Designing a minibinder against a bacterial RCK C-terminal domain-containing protein

Target sequence: MENRFRDYNLALFCGGRRVFASQGKGLRPLVECLDACRDLRDCVLHDKIMGLAAARLAADSGIVREIAARTASEPAARFLESRGIPLEAEGTVPAILTQDGSAVCPGERIALAVEDPVRFEKEIRAMLASGAAGIPAGQ

Starting binder: QNNYSVEANMEQVLSEHDEYEELSEEDLEEILAAAEKSGAKTKQEKYQEALKLFKAYLAAKRAQQ

The two are predicted to dock like this:
């Protein structure tokens, strides 16, 4: 598999054109992307680390037709399959870990615990607002 | 749990660092192999050893530039 993440951690492609790109980490770039592109459909999302939180946000947005990732968590892969969204991942892990490897990523924990999609998105956005103070976490 | 799963998480943890993209595949394989051989007994210890080796590798590489 090519190193598609050489120049970005996240990118959105629609109609063959890259309409969004970011070198940011965690879920914030994805949330920003989905908000900015909310009127687009049938896009391909490249996201270096695809945890369950990212998968749920992408699927629920209605924007994303297909996902390419470097690493996906098993829950993310199962969820995307259930939603009919093809996923290409270089590797799969049981859960997305924090950057220091000490714990399951906060976003992954929220996604596993909160079934209701409205409450889920509210909790993710609350985490990003409070955690913006500088925890460079994976998803 | 199998070693395949631990190696994948070691790589995922390293890949969250921007400097990961400076590694060749050979460098990454050396780091992961060294972490596997480190004698660490738990998954957490292996993740920490991989991070330690990664940072040491980057420091050595930058000193040569």
């Amino acid at each position: 598999m090519e190193n598609r993440f050489r120049d970005y951690n996240l990118a959105l492609f629609c109609g063959g054109r890259r309409v969004f790109a970011s070198q940011g980490k965690g879920l914030r770039p994805l949330v920003e992307c989905l908000d900015a592109c909310r009127d687009l459909r049938d896009c391909v999302l490249h996201d270096k680390i695809m945890g369950l939180a990212a998968a749920r946000l992408a699927a629920d947005s209605g924007i994303v037709r297909e996902i390419a990732a470097r690493t996906a968590s098993e829950p993310a892969a199962r969820f995307l399959e259930s939603r009919g969204i093809p996923l290409e991942a270089e590797g799969t892990v049981p859960a997305i870990l924090t950057q220091d490897g000490s714990a399951v990523c906060p976003g992954e924990r929220i996604a596993l615990a909160v079934e209701d999609p409205v409450r889920f998105e509210k909790e993710i956005r609350a985490m990003l607002a409070s955690g913006a103070a500088g925890i460079p976490a994976g998803q | 749990q199998n070693n395949y799963s631990v190696e994948a998480n070691m790589e995922q943890v390293l890949s969250e660092h921007d400097e990961y993209e400076e590694l060749s595949e050979e460098d990454l394989e050396e780091i992961l192999a060294a972490a596997e051989k480190s004698g660490a007994k738990t998954k957490q210890e292996k993740y920490q050893e991989a991070l330690k080796l990664f940072k040491a590798y980057l420091a050595a590489k930058r000193a040569q530039q």

Nothing here rests on binding measurements; every structure and outcome is predicted.

Mutant 1. With N9E and A50L, the modelled complex seems far more loosely bound than the template, the best design so far, here the starting binder. Binder N9, in helix 1, rests on target V93 and L97 and hydrogen-bonds to the A95 backbone; A50, in helix 4, has no steady contact. The mutant has no reliable pose, so the two changes cannot be told apart.

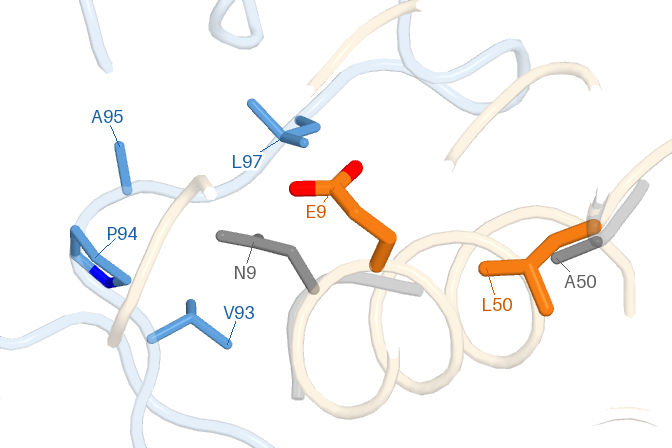
N9E and A50L overlaid on the template's pose near target V93, A95 and L97, with old side chains gray, new ones orange and target residues blue. These views use one predicted model apiece and draw its polar contacts as dashes; only those that persist from model to model count as bonds in the text.

Mutant 2. For E11Y with A35V, predicted binding improves. Neither position, in helices 1 and 3, holds the target before or after, and binder Q44 loses its hydrogen bond to the target G101 backbone. The contacts do not explain the gain. Both changes enter the template.

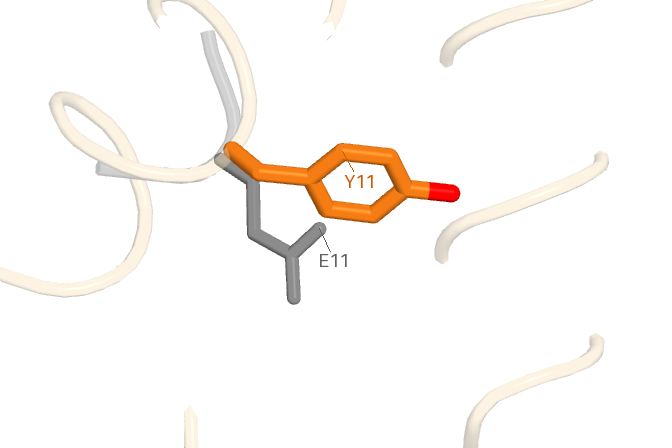
E11Y, with no target residue close enough to draw.

Mutant 3. Q12N and E16Q render the binder much less potent at binding the target, as predicted. In helix 1, Q12 lies against target T71 and I96 and hydrogen-bonds to the L97 backbone, while E16 hydrogen-bonds with K25 and Q99. The shorter asparagine may not reach L97, but the mutant's placement is too uncertain to say.

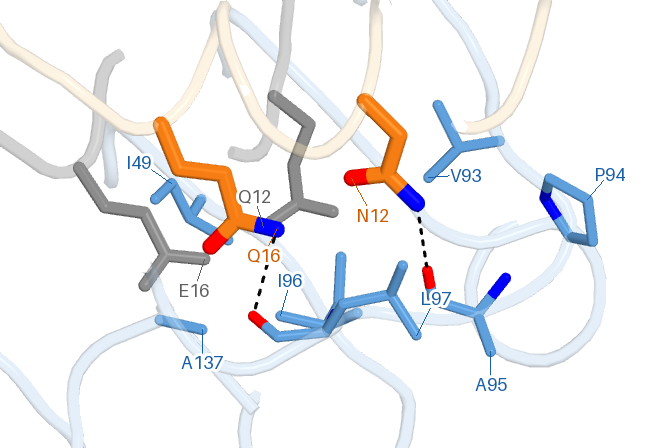
Q12N and E16Q near target I49, V93, A95, I96 and L97.

Mutant 4. The N9H, Q12I mutant, set against the template, is predicted to be a far weaker binder. Both original amides hydrogen-bond to target backbone, at A95 and L97 respectively. Isoleucine's side chain cannot do this, which may contribute, though no trustworthy pose emerges.

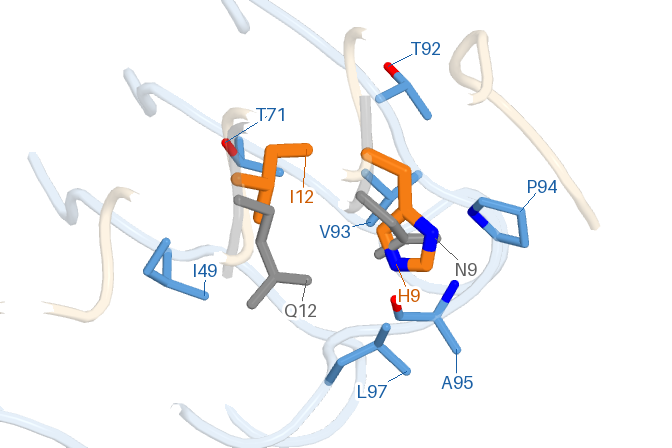
N9H and Q12I overlaid on the template's pose near target T71, V93, A95 and L97.

Mutant 5. With the template as the baseline, L32M and K43A raise predicted affinity. These positions, in helices 3 and 4, make no steady target contact in either form, but neighbouring binder Q44 regains its hydrogen bond to the target G101 backbone. Any benefit is presumably indirect. Both changes are kept.

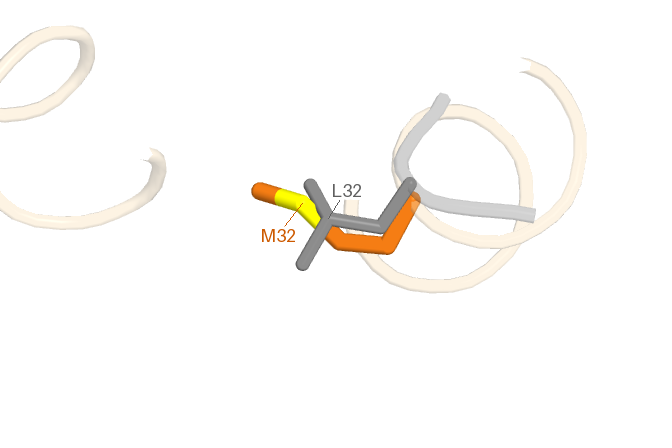
L32M, with no target residue within drawing range.

Mutant 6. Once E16I and A34K are made, the predicted interaction is severely undermined. Binder E16 leans on target Q99 and uses its backbone to hydrogen-bond to K25; A34, in helix 3, has no lasting contact. The mutant cannot be placed with confidence, leaving the cause open.

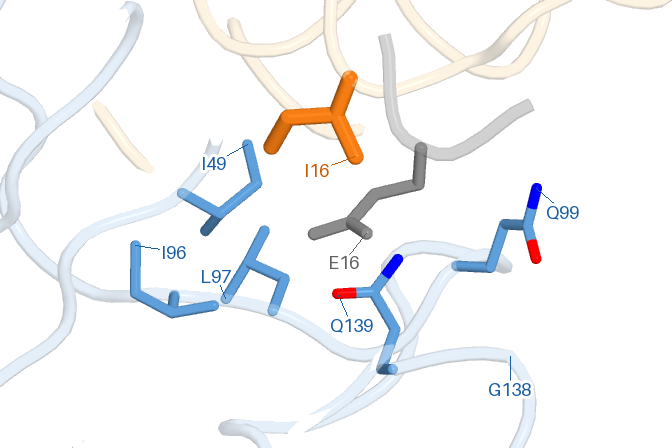
E16I near target I49, I96, L97 and Q99.

Mutant 7. With Q1A and H17N, the modelled complex seems much more loosely bound. Binder Q1 only grazes target P94, whereas H17, in the loop after helix 1, lies against Q99 and hydrogen-bonds to its backbone. Losing the ring is the likelier cause, though the mutant's pose is unresolved.

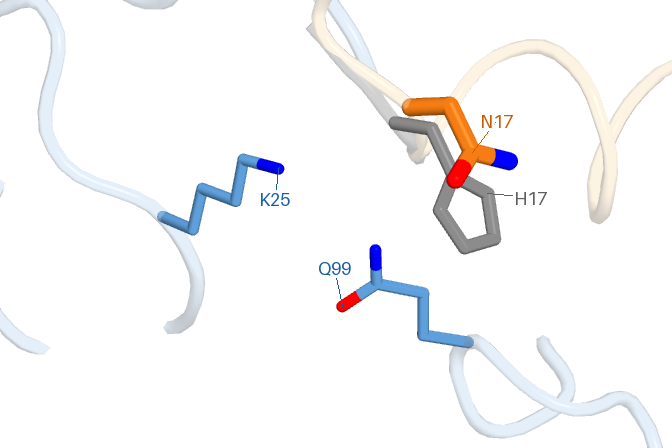
H17N near target K25 and Q99.

Mutant 8. When N9E and E16I are combined, predicted binding improves. The pose shifts. E9 keeps target V93 but gives up L97 and the A95 hydrogen bond; I16 still lies on Q99, without the backbone bond to K25. Binder Q12 now bonds to the A95 backbone and trades I96 for V93, Y4 replaces S5 on P94, and V13 leaves L97. Each change fared badly earlier with another partner, so either those partners were responsible or these two work together. Both join the template.

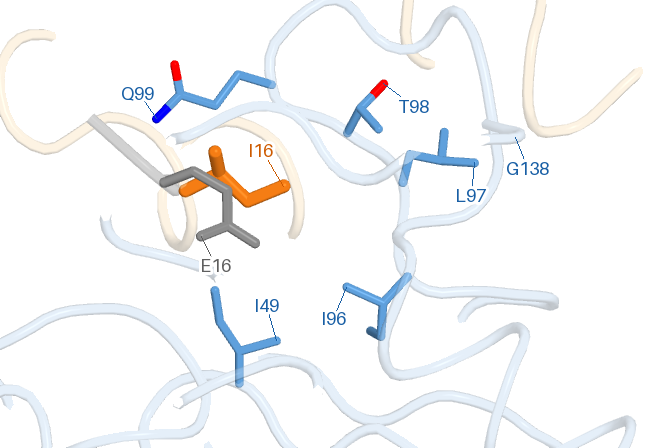
E16I near target I49, I96, L97, T98 and Q99.

Mutant 9. E9D and L51A are predicted to render the binder far less potent at binding the target. Binder E9 rests on target V93, and L51, in helix 4, on D100. Both replacements are shorter and may lose that packing, but there is no dependable pose to check.

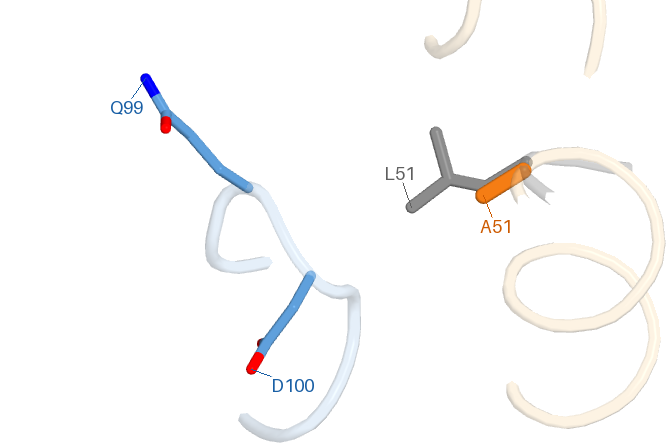
L51A overlaid on the template's pose near target Q99 and D100.

Mutant 10. The Y11N, E21D mutant is a stronger predicted binder than the template. By now, binder Y11 hydrogen-bonds to target T71 through its backbone. N11 keeps that bond and adds others to T71 and to the side chain and backbone of R70. In helix 2, D21 retains the salt bridge that E21 makes with R70. The small amide, both donor and acceptor, plausibly explains the gain, though it is not tested alone. Both changes carry forward.

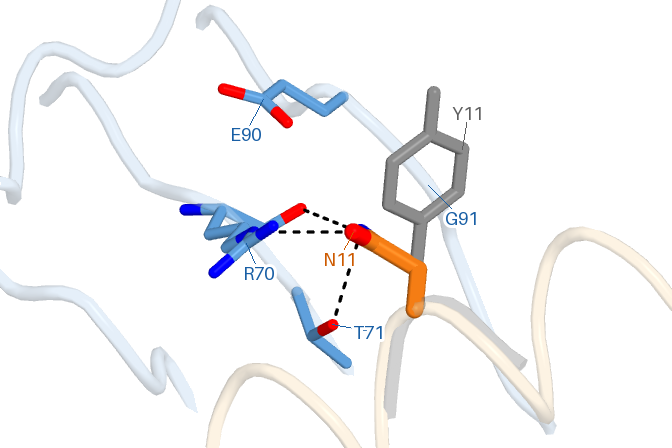
Y11N near target R70, T71, E90 and G91.

Mutant 11. Relative to the template, Q12K and Y47L sharply lower predicted affinity. Binder Q12 hydrogen-bonds to the backbone of target A95 and L97. Y47, in helix 4, covers L97, Q99 and G101 and bonds to the Q99 backbone. Lysine's side chain cannot accept hydrogen bonds and leucine has no hydroxyl, so either could matter; the new pose is uncertain.

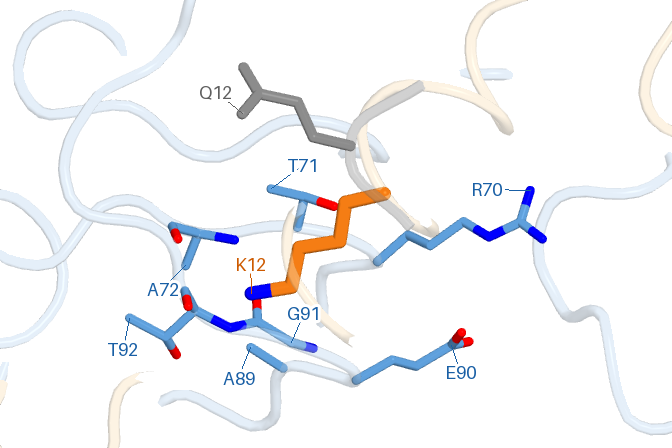
Q12K overlaid on the template's pose near target R70, T71, G91 and T92.

Mutant 12. Once A8N and E9L are made, the modelled interaction is greatly undermined. Binder A8 just brushes the target strand at T92 and V93, and E9 lies on V93. Leucine might seem a natural partner for valine, yet no convincing pose results. Crowding at position 8 is one possible cause.

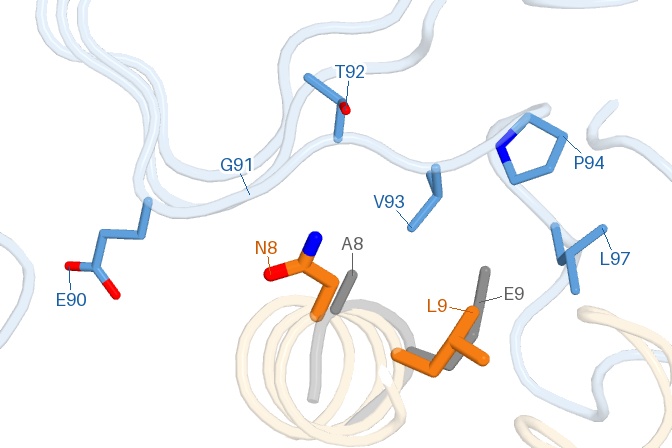
A8N and E9L near target G91, T92, V93 and P94.

Mutant 13. With L14D and L51Y, the predicted complex seems far more loosely bound. Binder L14 sits at the fringe of target K48 and R70, and L51 contacts D100. Aspartate could complement those positive charges but is a poor helix former, and tyrosine may be too bulky. Without a settled pose, both remain conjectures.

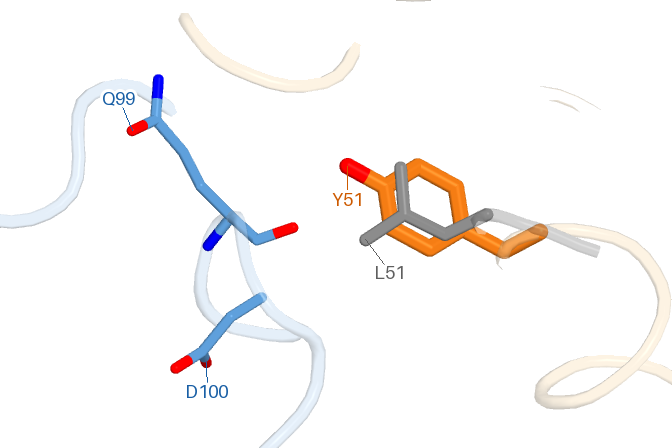
L51Y overlaid on the template's pose near target Q99 and D100.

Mutant 14. For N3A with I16V, predicted binding worsens greatly. In the binder's opening loop, N3 skims target E74 and T92; A3 also skims V93 and P94. In this template, I16 packs against I49 and Q99 and makes a backbone hydrogen bond to K25, while V16 retains only Q99. Valine, one carbon smaller, appears to fall short of I49.

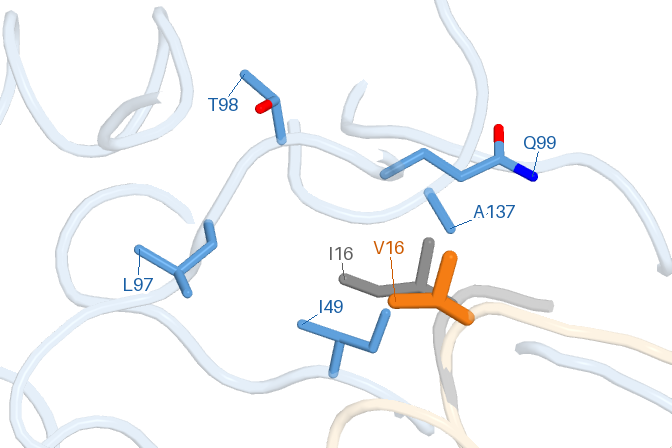
I16V near target I49, L97, T98 and Q99.

Mutant 15. N3W and E9D render the binder much less potent at binding the target in the prediction. Tryptophan adds bulk where binder N3 scarcely meets target E74 and T92, and aspartate shortens the side chain on V93. No clear pose is found. E9D has now lost with two partners, which casts suspicion on it without isolating it.

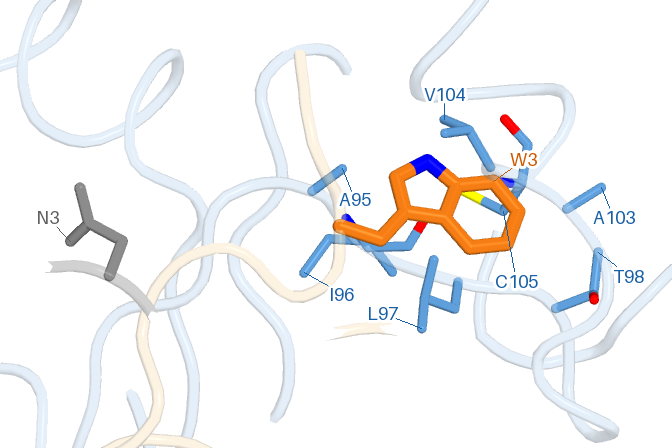
N3W overlaid on the template's pose near target A95, I96, L97 and A103.

Mutant 16. The I16V, D18N mutant is predicted to be a weaker binder than the template. V16 again loses target I49, though it keeps Q99 and the backbone bond to K25. In helix 2, D18 forms salt bridges with target K25 and K48, whereas neutral N18 only hydrogen-bonds to K48. Both losses probably count. The drop is milder than in mutant 14, suggesting that N3A contributes there.

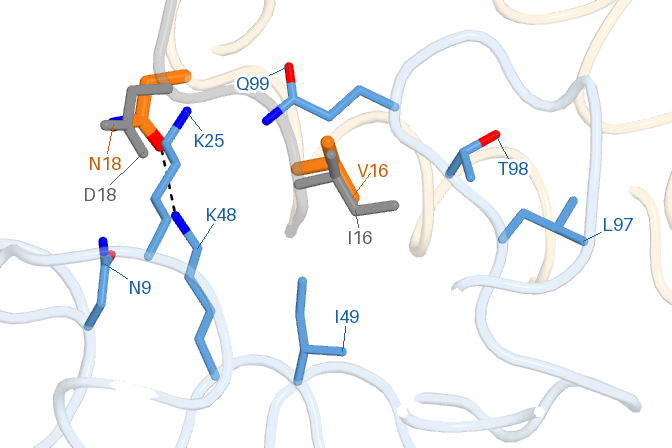
I16V and D18N near target K25, K48, I49 and Q99.

Mutant 17. Against the template, E9V and L14E lower predicted affinity substantially. E14 gains a salt bridge with target R70, and binder S15 meets K48. However, V9 hardly reaches V93, binder N11 loses a hydrogen bond to T71, and Q12 loses its bond to the A95 backbone. The new charge pair apparently cannot make up for these losses along helix 1.

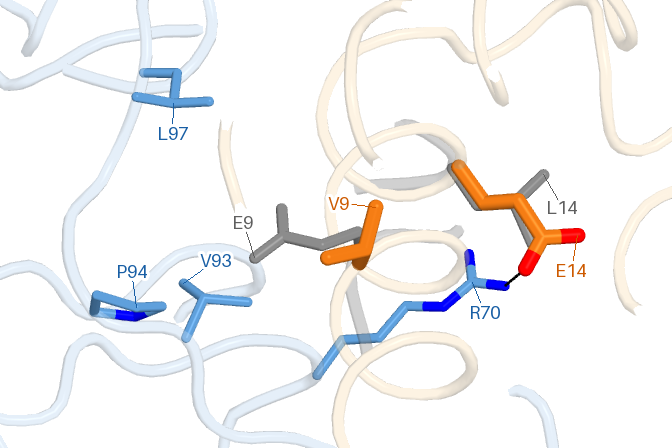
E9V and L14E near target R70, V93, P94 and L97.

The best design is mutant 10, predicted to bind far better than the start. It carries N9E, E11N, E16I, E21D, L32M, A35V and K43A, and its interface is modelled with confidence.

Final binder: QNNYSVEAEMNQVLSIHDEYDELSEEDLEEIMAAVEKSGAKTAQEKYQEALKLFKAYLAAKRAQQ

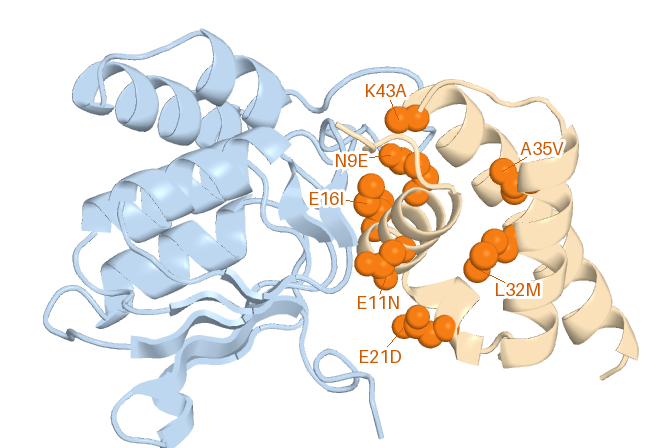
The final complex, with the target pale blue, the binder pale orange and side chains that differ from the start as orange spheres.

The predictions favor a binder that satisfies the target's exposed backbone with polar side chains and packs against the residues beside it. On helix 1, that means an amide at N11 for target R70 and T71, the longer amide of Q12 for the A95 and L97 backbone, glutamate at 9 against V93, and isoleucine at 16 to span I49 and Q99. Binder H17 and Y47 supply rings that both pack on Q99 and hydrogen-bond to its backbone. Binder Q44 and Q48 bond to the backbone around G101, L51 rests on D100, and Y4 and A43 meet P94. Acidic D18 and D21 complement target K25, K48 and R70.

The predictions disfavor shortening the side chains at 12, 16 or 51, replacing E9 with aspartate or a hydrophobic residue, removing the rings at 17 or 47, and neutralizing D18. Since every change comes with a partner, these preferences are inferences, and a change that loses in one pair can succeed in another.